Researcher: The binder covers a patch of loops and a neighbouring helix on isethionate sulfite-lyase activating enzyme from Bilophila wadsworthia.

The target sequence is: MGSFEDRKATGTVFNIQKYSVHDGPGIRTIVFLKGCPLSCKWCSNPESQASHPQVAYNKGRCIGCHRCIKACEHDAITVNEDGTLSLDRGKCDVCKTLDCAHACPAQGMIIYGENKTVDQILKEVEKDALFYARSGGGMTLSGGEPLMHADIALPLLREARHRRIKTAIETCGCIPWDTLKEAAPYLNYVLFDVKQMDSEKHREGVGVGNELILSNLKKLLTEFPNLHVQVRTPIIPGFNDNDEFAYALGEFLKGYENVGYEALPYHRLGTQKYDFLSREYAMGDVSLPDGVAQRIQRIVDETRGAVTEEKK

The starting minibinder, 71 residues long, is: MSLFYFFIRFLRYFDDLDESEKIFAQIIIDLYMDNDLDDEEMEEAVQIFFSHFLRRRFGRRYYYHYFFRFR

A model of the two together, with the target as the first chain:
């Protein structure tokens, strides 16, 4: 049962996506929380990697009025020779006021992230309860890593369950086991990312080794056998798009009845947000050849002993 | 022509929908016809339905969202 204190807990949300059909069972509302311990080169939500609201600059909407420059007390904004602006991210990423965005009349300076209470978030999620009832859906926590901020993630999960909303989480697994263990009783479904089985390659791609992630996955599967865990891999050219990865993951997942697997083909989407944040997209313009994700999917499923499947 | 009427006529392509899209479309119809969705709620759901379909059927050019399943 949710507590009064749970309803008042606050977190930084950068999006609430309605009617998702790919982020857990049924039709779901996805709540995107800021903060992530990983620095994945292919990340489609770069605004999630910082835990606090961030200013971003959309030059396509800028009208050149320079109100943002006048409002900034940190001298963080300069004018380029072509009339566009440059933000000093070192100053902007520690700024608490974001006065430049509040001064902008044209949405050229925008804020990624808004502080919301559990009650505010669930008021939005509740709007679609009839879709959840008809489809077996509910709420999915996502973003960066929702459990990086357990002080909002746990109250959200508890209060959603109190309101009879089914819960899921998308997690990278790079969090303390005790945090994941505490969350598990409040979850109906887990989307668990496994990006590479070679720890050194994992570190190169996302910034950390995979030991904690794989340990947490194994503990989750063994200690919560009634909780379905859908393991997912974004299949990235040159990183995990090979049979060695697929065999290793398939062997790791063998013998569990509460696990599924989904290979997700890489798409070069969301890269404009990197520009708005003055960041470089590390993947460039690579693409994944057709059929590669399907091959990985088949090898993992065959290796782990899954029945080839029509359960979607 | 109302968006709902257009949506109903689009569903003559029902065999081109995947299972999630079929379920979503059927739920929108059922709730709206039962007066459990108002016009604004129905229109929002239908617009998002078309976004899912266009992205799946015609590729990445129609699905330019910040909310991919990648993290």
């Amino acid at each position: 049962m949710g507590s009064f204190e749970d309803r008042k807990a606050t977190g930084t949300v950068f999006n609430i996506q309605k009617y998702s059909v790919h982020d857990g069972p049924g039709i779901r509302t996805i709540v995107f929380l800021k903060g992530c311990p990983l620095s994945c080169k292919w990340c489609s939500n770069p605004e999630s990697q910082a835990s606090h609201p961030q200013v971003a600059y959309n030059k396509g909407r800028c009208i050149g009025c320079h109100r943002c420059i006048k409002a900034c007390e940190h001298d963080a904004i300069t004018v380029n020779e072509d009339g566009t602006l440059s933000l000093d991210r070192g100053k902007c990423d520690v700024c608490k006021t974001l006065d430049c965005a509040h001064a902008c009349p044209a949405q050229g300076m925008i804020i990624y992230g808004e502080n919301k209470t559990v009650d505010q978030i669930l008021k939005e999620v509740e709007k679609d309860a009839l879709f959840y009832a008809r489809s077996g859906g509910g709420m999915t926590l996502s973003g960066g890593e929702p459990l990086m901020h357990a002080d909002i993630a746990l109250p959200l999960l508890r209060e959603a369950r109190h309101r009879r909303i089914k819960t899921a989480i998308e997690t990278c697994g790079c969090i303390p086991w005790d945090t994941l263990k505490e969350a598990a009783p409040y979850l109906n479904y887990v989307l668990f990312d496994v990006k590479q089985m070679d720890s050194e390659k994992h570190r190169e791609g996302v910034g950390v080794g995979n030991e904690l992630i794989l340990s947490n996955l194994k503990k989750l599967l063994t200690e919560f056998p009634n909780l379905h865990v859908q393991v997912r891999t974004p299949i990235i050219p040159g990183f995990n798009d090979n049979d060695e990865f697929a065999y290793a993951l398939g062997e790791f997942l063998k013998g569990y009845e509460n696990v599924g697997y989904e290979a997700l083909p890489y798409h070069r989407l969301g890269t404009q947000k990197y520009d708005f944040l003055s960041r470089e997209y590390a993947m460039g313009d690579v693409s994944l050849p057709d059929g590669v994700a399907q091959r990985i999917q088949r090898i993992v499923d065959e290796t782990r002993g899954a029945v080839t499947e029509e359960k979607k | 022509m109302s968006l709902f009427y257009f949506f109903i006529r689009f569903l003559r392509y029902f065999d081109d929908l995947d299972e999630s899209e079929k379920i979503f479309a059927q739920i929108i119809i059922d709730l709206y016809m039962d007066n459990d969705l108002d016009d604004e709620e129905m229109e929002e759901a239908v617009q998002i339905f078309f976004s899912h379909f266009l992205r799946r059927r015609f590729g990445r050019r129609y699905y330019y969202h910040y909310f991919f399943r990648f993290r």

How do they meet?

Modeller: The binder's second and third helices lie against target Tyr19, Val21, Leu130 and Phe131, with salt bridges to target Lys18 and Arg134. Its fourth helix and tail reach further across the enzyme. All structures and binding changes here are predictions, not measurements.

Researcher: Take that as the working design. What comes of swapping binder alanine 45 to serine and tyrosine 64 to phenylalanine?

Modeller: This mutant underperforms badly in silico, with no reliable placement on the target. Binder Ala45 rests against target Tyr19, where a hydroxyl may be costly to bury. Binder Tyr64 has no steady contact, but either swap could be responsible.

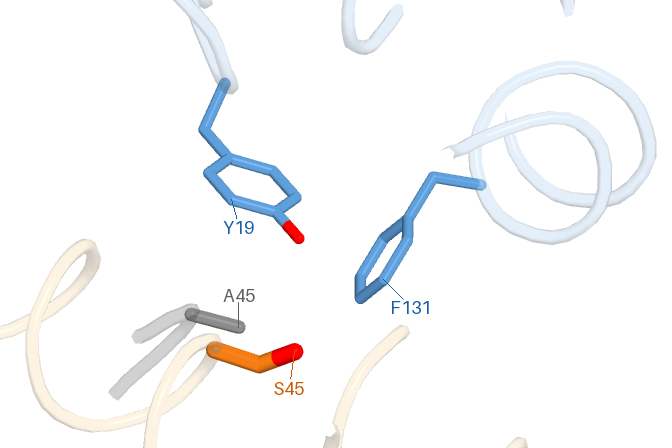
Alanine 45 to serine, old side chain gray and new orange, with target Tyr19 and Phe131 in blue. Dashes in these pictures mark polar contacts in a single prediction; a bond that most other predictions lack is treated as absent in the text.

Researcher: What about serine 20 to glycine with alanine 45 to proline?

Modeller: The pair is predicted to boost binding, and both swaps enter the working design. Pro45 keeps target Tyr19 and adds Phe131, suggesting that its nonpolar ring suits these aromatics, though neither swap is tested alone. Gly20 only grazes target Val21, where serine sat more closely. Binder Asp36 replaces Asp30 in a salt bridge to target Arg134, and binder His52 loses its hydrogen bond to the target's Tyr19 backbone.

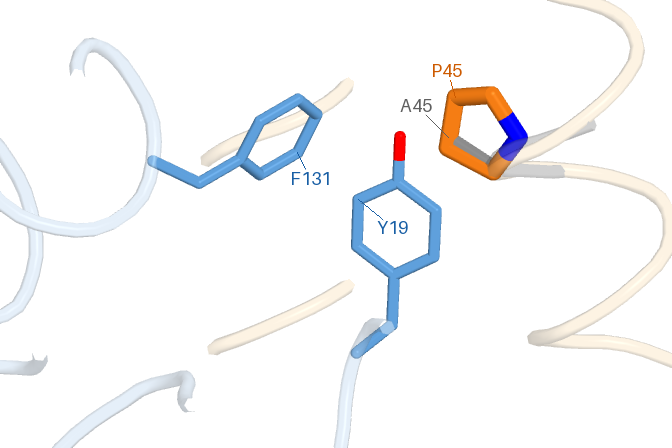
Alanine 45 to proline, with target Tyr19 and Phe131.

Researcher: And leucine 31 to glutamate with glutamate 44 to methionine?

Modeller: Predicted binding is greatly diminished, and no dependable pose emerges. Leu31 nestles against target Leu130, Phe131 and Arg134, while binder Glu44 pairs with target Lys18. Putting charge on a greasy patch and removing a salt bridge could both hurt.

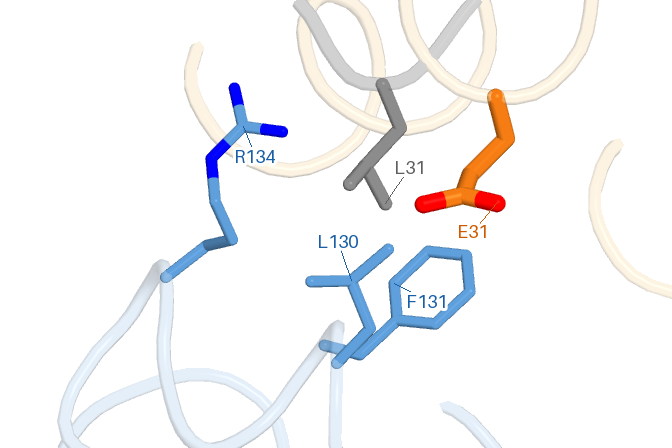
Leucine 31 to glutamate, with target Leu130, Phe131 and Arg134.

Researcher: How does leucine 31 to glutamine fare?

Modeller: It underperforms severely in silico, again without a trustworthy pose. Glutamine is neutral, so polarity alone seems enough to spoil the fit against target Leu130 and Phe131.

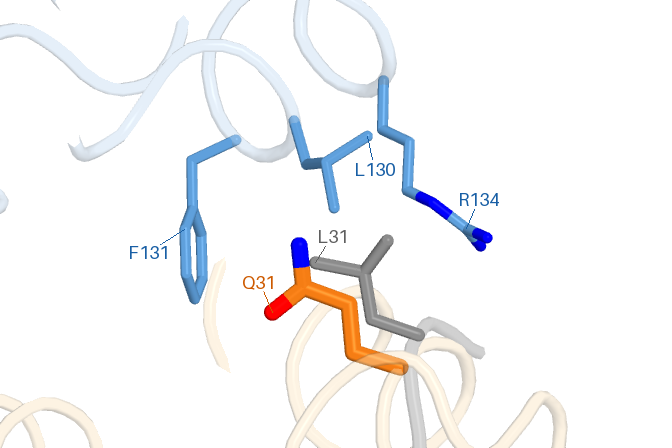
Leucine 31 to glutamine, with target Leu130, Phe131 and Arg134.

Researcher: Phenylalanine 24 to leucine, together with phenylalanine 68 to tyrosine?

Modeller: Predicted binding is about the same, so neither is kept. Leu24 touches target Tyr19, Val21, Ile27 and Phe131, as phenylalanine does, suggesting that a ring is optional there. Binder Tyr68 adds a hydrogen bond to target Asn15 without evident benefit.

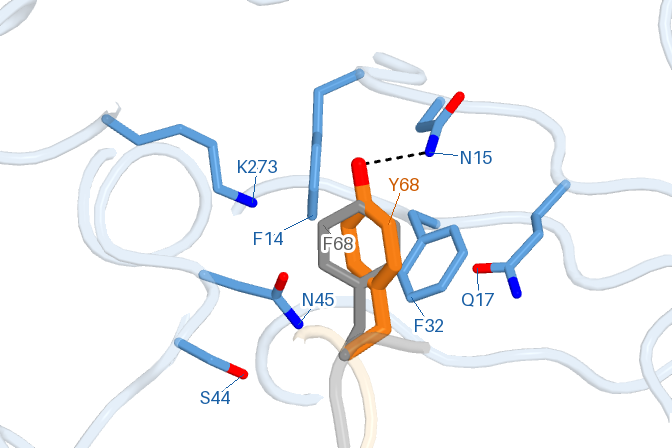
Phenylalanine 68 to tyrosine, with target residues including Asn15, Gln17, Phe32 and Asn45.

Researcher: What does binder isoleucine 27 to valine do?

Modeller: It outperforms the working design in silico and is carried forward. Valine still meets the target's Ile27, Phe131 and Arg134, but gives up Ser135. Both side chains are branched and nonpolar, so perhaps the one with a carbon fewer fits a tight space more comfortably.

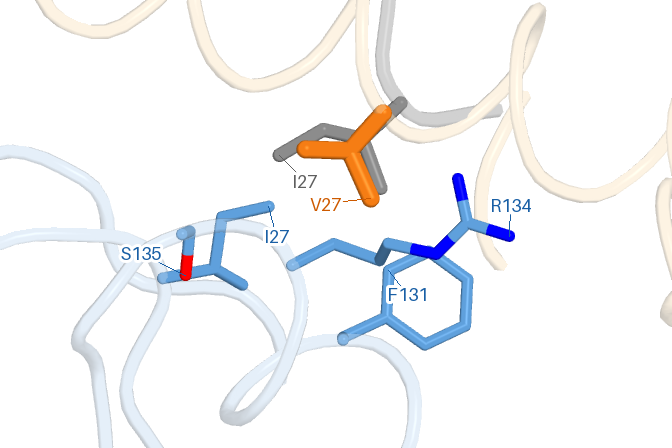
Binder isoleucine 27 to valine, with target Ile27, Phe131, Arg134 and Ser135.

Researcher: And phenylalanine 68 to alanine plus phenylalanine 70 to lysine?

Modeller: The mutant comes out roughly level in silico and is set aside. Phe68 lies against target residues including Phe32, and binder Phe70 against a patch around target Pro234 and Tyr266. Neither replacement holds a steady contact, and the pose moves. Those aromatic contacts apparently contribute little.

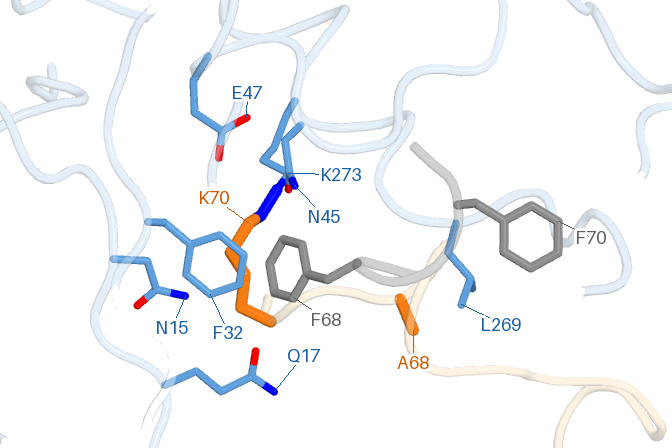
Phenylalanine 68 to alanine and phenylalanine 70 to lysine, the old binder overlaid on the new pose, with target residues including Asn15, Gln17 and Phe32.

Researcher: What happens with leucine 31 to lysine?

Modeller: That swap is predicted to diminish binding sharply, leaving no credible pose. Lysine has a long hydrocarbon stem, but its charged tip probably resists leaving water to sit beside target Leu130 and Phe131. Target Arg134 may also repel it.

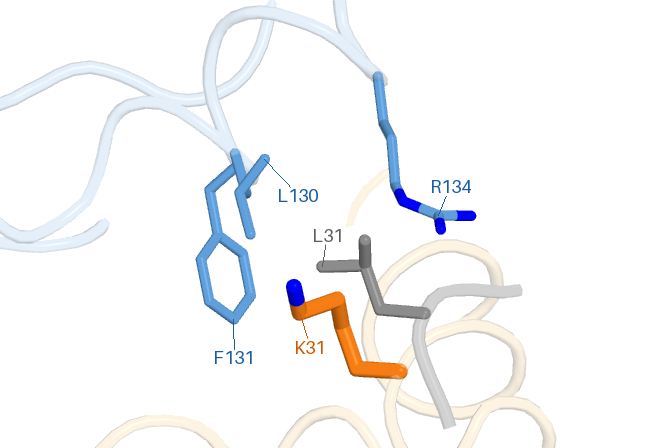
Leucine 31 to lysine, with target Leu130, Phe131 and Arg134.

Researcher: And phenylalanine 68 to tyrosine by itself?

Modeller: Modelled binding hardly changes, so phenylalanine stays. Tyrosine retains target Asn15, Phe32 and Asn45 but lets go of Gln17, which now hydrogen-bonds to the backbone of binder Tyr66. The extra hydroxyl seems to offer little.

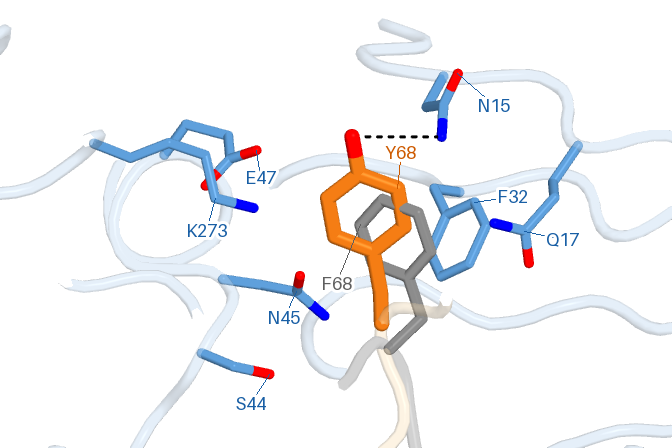
Phenylalanine 68 to tyrosine, with target residues including Asn15, Gln17, Phe32 and Asn45.

Researcher: How about histidine 65 to arginine with arginine 71 to glutamine?

Modeller: It roughly matches the working design in silico and is not adopted. Arg71's salt bridges to target Glu145 and Asp193 vanish, and glutamine finds no stable partner. The pose shifts, with binder Arg65 replacing Arg69 opposite target Glu262. These charge pairs may matter less than they appear to.

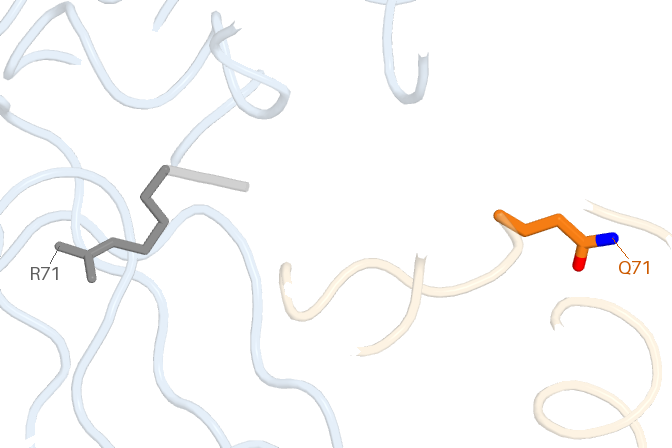
Arginine 71 to glutamine, the old binder overlaid on the new pose, with no target residue near enough to draw.

Researcher: Glutamate 21 to tryptophan, along with leucine 31 to tyrosine?

Modeller: Together they underperform by a wide margin in silico. Trp21 reaches target Val21 and His22, where glutamate only brushes Val21. But binder Tyr31 keeps just target Leu130, losing Phe131 and Arg134. That loss is a plausible cause, though the swaps are not separated.

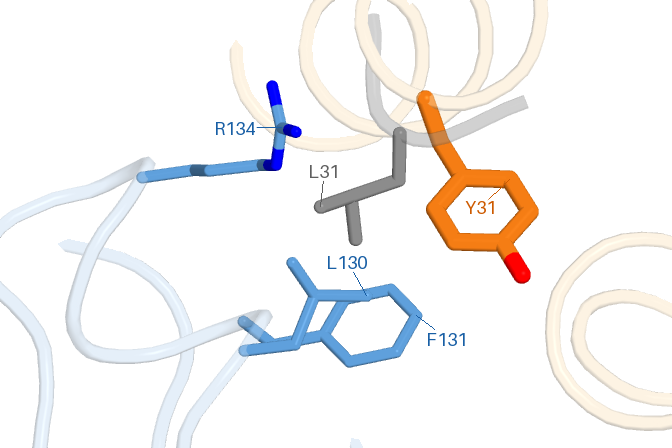
Leucine 31 to tyrosine, with target Leu130, Phe131 and Arg134.

Researcher: What of isoleucine 48 to valine with arginine 71 to phenylalanine?

Modeller: Predicted binding stays about level, and neither is retained. Val48 preserves isoleucine's contact with target Tyr19. The pose changes and binder Phe71 holds none of arginine's contacts, again suggesting that they are dispensable.

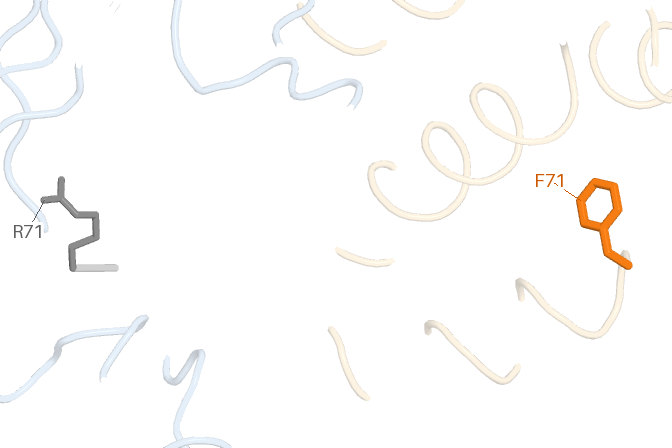
Arginine 71 to phenylalanine, the old binder overlaid on the new pose, with no target residue near enough to draw.

Researcher: And tyrosine 66 to aspartate with phenylalanine 70 to leucine?

Modeller: It is close to a tie in silico, so the working design stands. Position 66 trades contact with target His267 for a backbone hydrogen bond to target Gln17. Binder Leu70 keeps target Ser44, Pro234 and Tyr266, loses Ile236, Leu264 and Pro265, and picks up His267. This end of the binder looks tolerant.

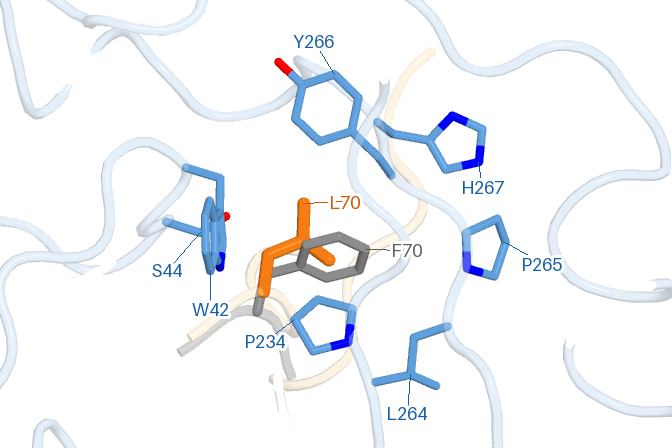
Phenylalanine 70 to leucine, with target residues including Ser44, Pro234, Tyr266 and His267.

Researcher: What about glutamate 21 to lysine and valine 27 to phenylalanine?

Modeller: They are predicted to diminish binding greatly, and the binder cannot be placed with confidence. Glu21 scarcely meets the target, whereas Val27 sits against target Ile27, Phe131 and Arg134. Crowding by phenylalanine would fit valine's advantage over isoleucine, but the charge reversal may contribute.

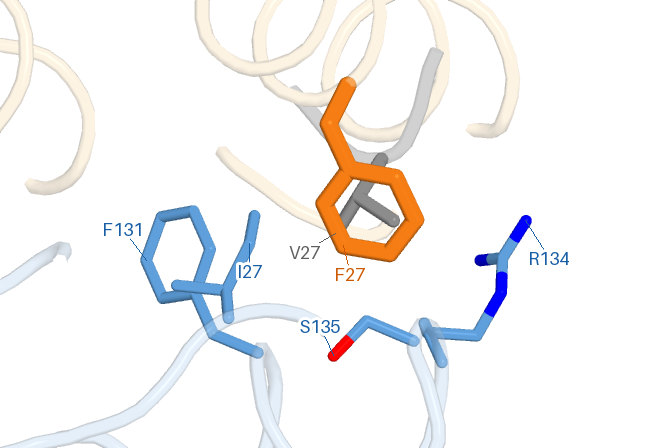
Valine 27 to phenylalanine, with target Ile27, Phe131, Arg134 and Ser135.

Researcher: Isoleucine 23 to leucine, with histidine 52 to glutamine?

Modeller: This mutant outperforms in silico and becomes the working design. Leu23 settles against target Gly26 and Ser135, where isoleucine only skimmed target Ile27 and Ser135. Binder Gln52 exchanges histidine's contact with target Val21 for a hydrogen bond to the target's Tyr19 backbone, a natural partner for a flexible amide. Either swap, or both, could explain the gain.

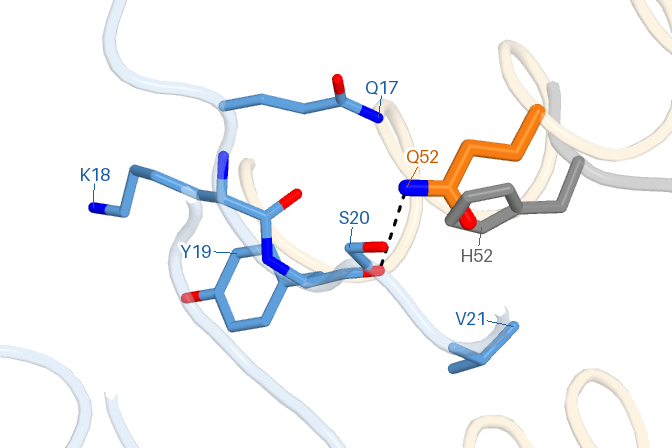
Histidine 52 to glutamine, with target Gln17 through Val21.

Researcher: How does leucine 31 to phenylalanine fare with glutamate 44 to leucine?

Modeller: The combination underperforms heavily in silico. Phe31 still meets target Leu130, Phe131 and Arg134, but the pose shifts. Binder Leu44 stays against target Lys18 and Tyr19 without the salt bridge. Added bulk and lost charge are both possible causes.

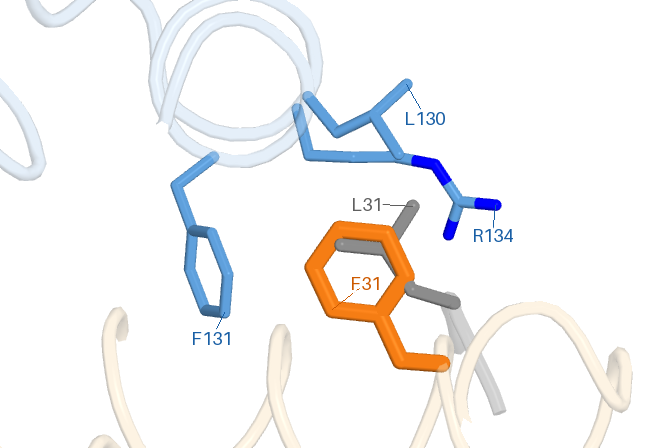
Leucine 31 to phenylalanine, with target Leu130, Phe131 and Arg134.

Researcher: And phenylalanine 10 to isoleucine with leucine 31 to phenylalanine?

Modeller: Predicted binding is again much diminished. Position 10 has no steady target contact either way, and Phe31 keeps leucine's partners in an altered pose, so the contacts do not explain the drop. The recurring ring is suspect, although the other swap could disturb the binder's fold.

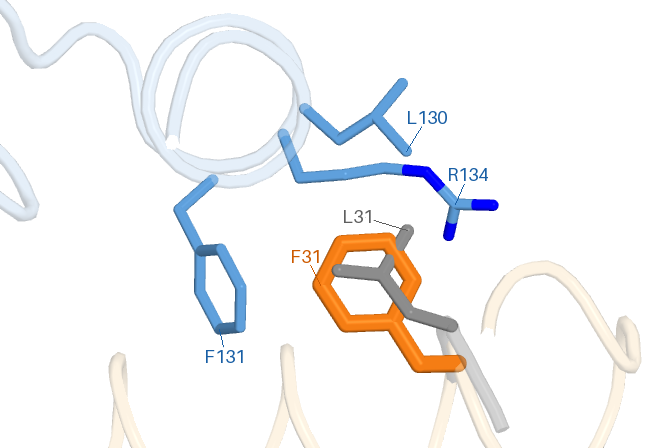
Leucine 31 to phenylalanine, beside target Leu130, Phe131 and Arg134.

Researcher: Which design is best overall?

Modeller: The one carrying serine 20 to glycine, isoleucine 23 to leucine, isoleucine 27 to valine, alanine 45 to proline and histidine 52 to glutamine. It far outperforms the start in silico, with a confidently predicted interface.

Its sequence is: MSLFYFFIRFLRYFDDLDEGEKLFAQVIIDLYMDNDLDDEEMEEPVQIFFSQFLRRRFGRRYYYHYFFRFR

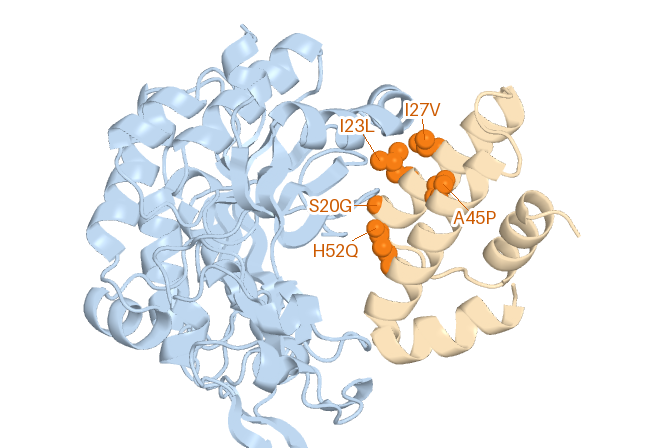
The final complex, target pale blue and binder pale orange, with side chains that differ from the start as orange spheres.

Researcher: So what does this target want from a binder?

Modeller: The predictions favor closely fitted nonpolar side chains around target Tyr19 and Phe131. On the binder, that means leucine at 31, compact valine at 27, and support from Leu37. Phenylalanine or leucine appears acceptable at 24, as does isoleucine or valine at 48. Pro45 with Gly20, and Leu23 with Gln52, are favored as pairs.

Polar contacts surround that core: binder Asp34 and Asp36 meet target Arg134, binder Glu44 meets target Lys18, binder Asp18 meets target His22, and binder Gln52 meets the target's Tyr19 backbone.

The predictions argue against polar or charged residues at 31 and, less certainly because those swaps came paired, against aromatic rings at 27 or 31, serine at 45, or losing the charge at 44. Swaps from position 65 onward leave predicted binding about level, and that stretch is absent from the final confident interface, so the second and third helices deserve the design effort.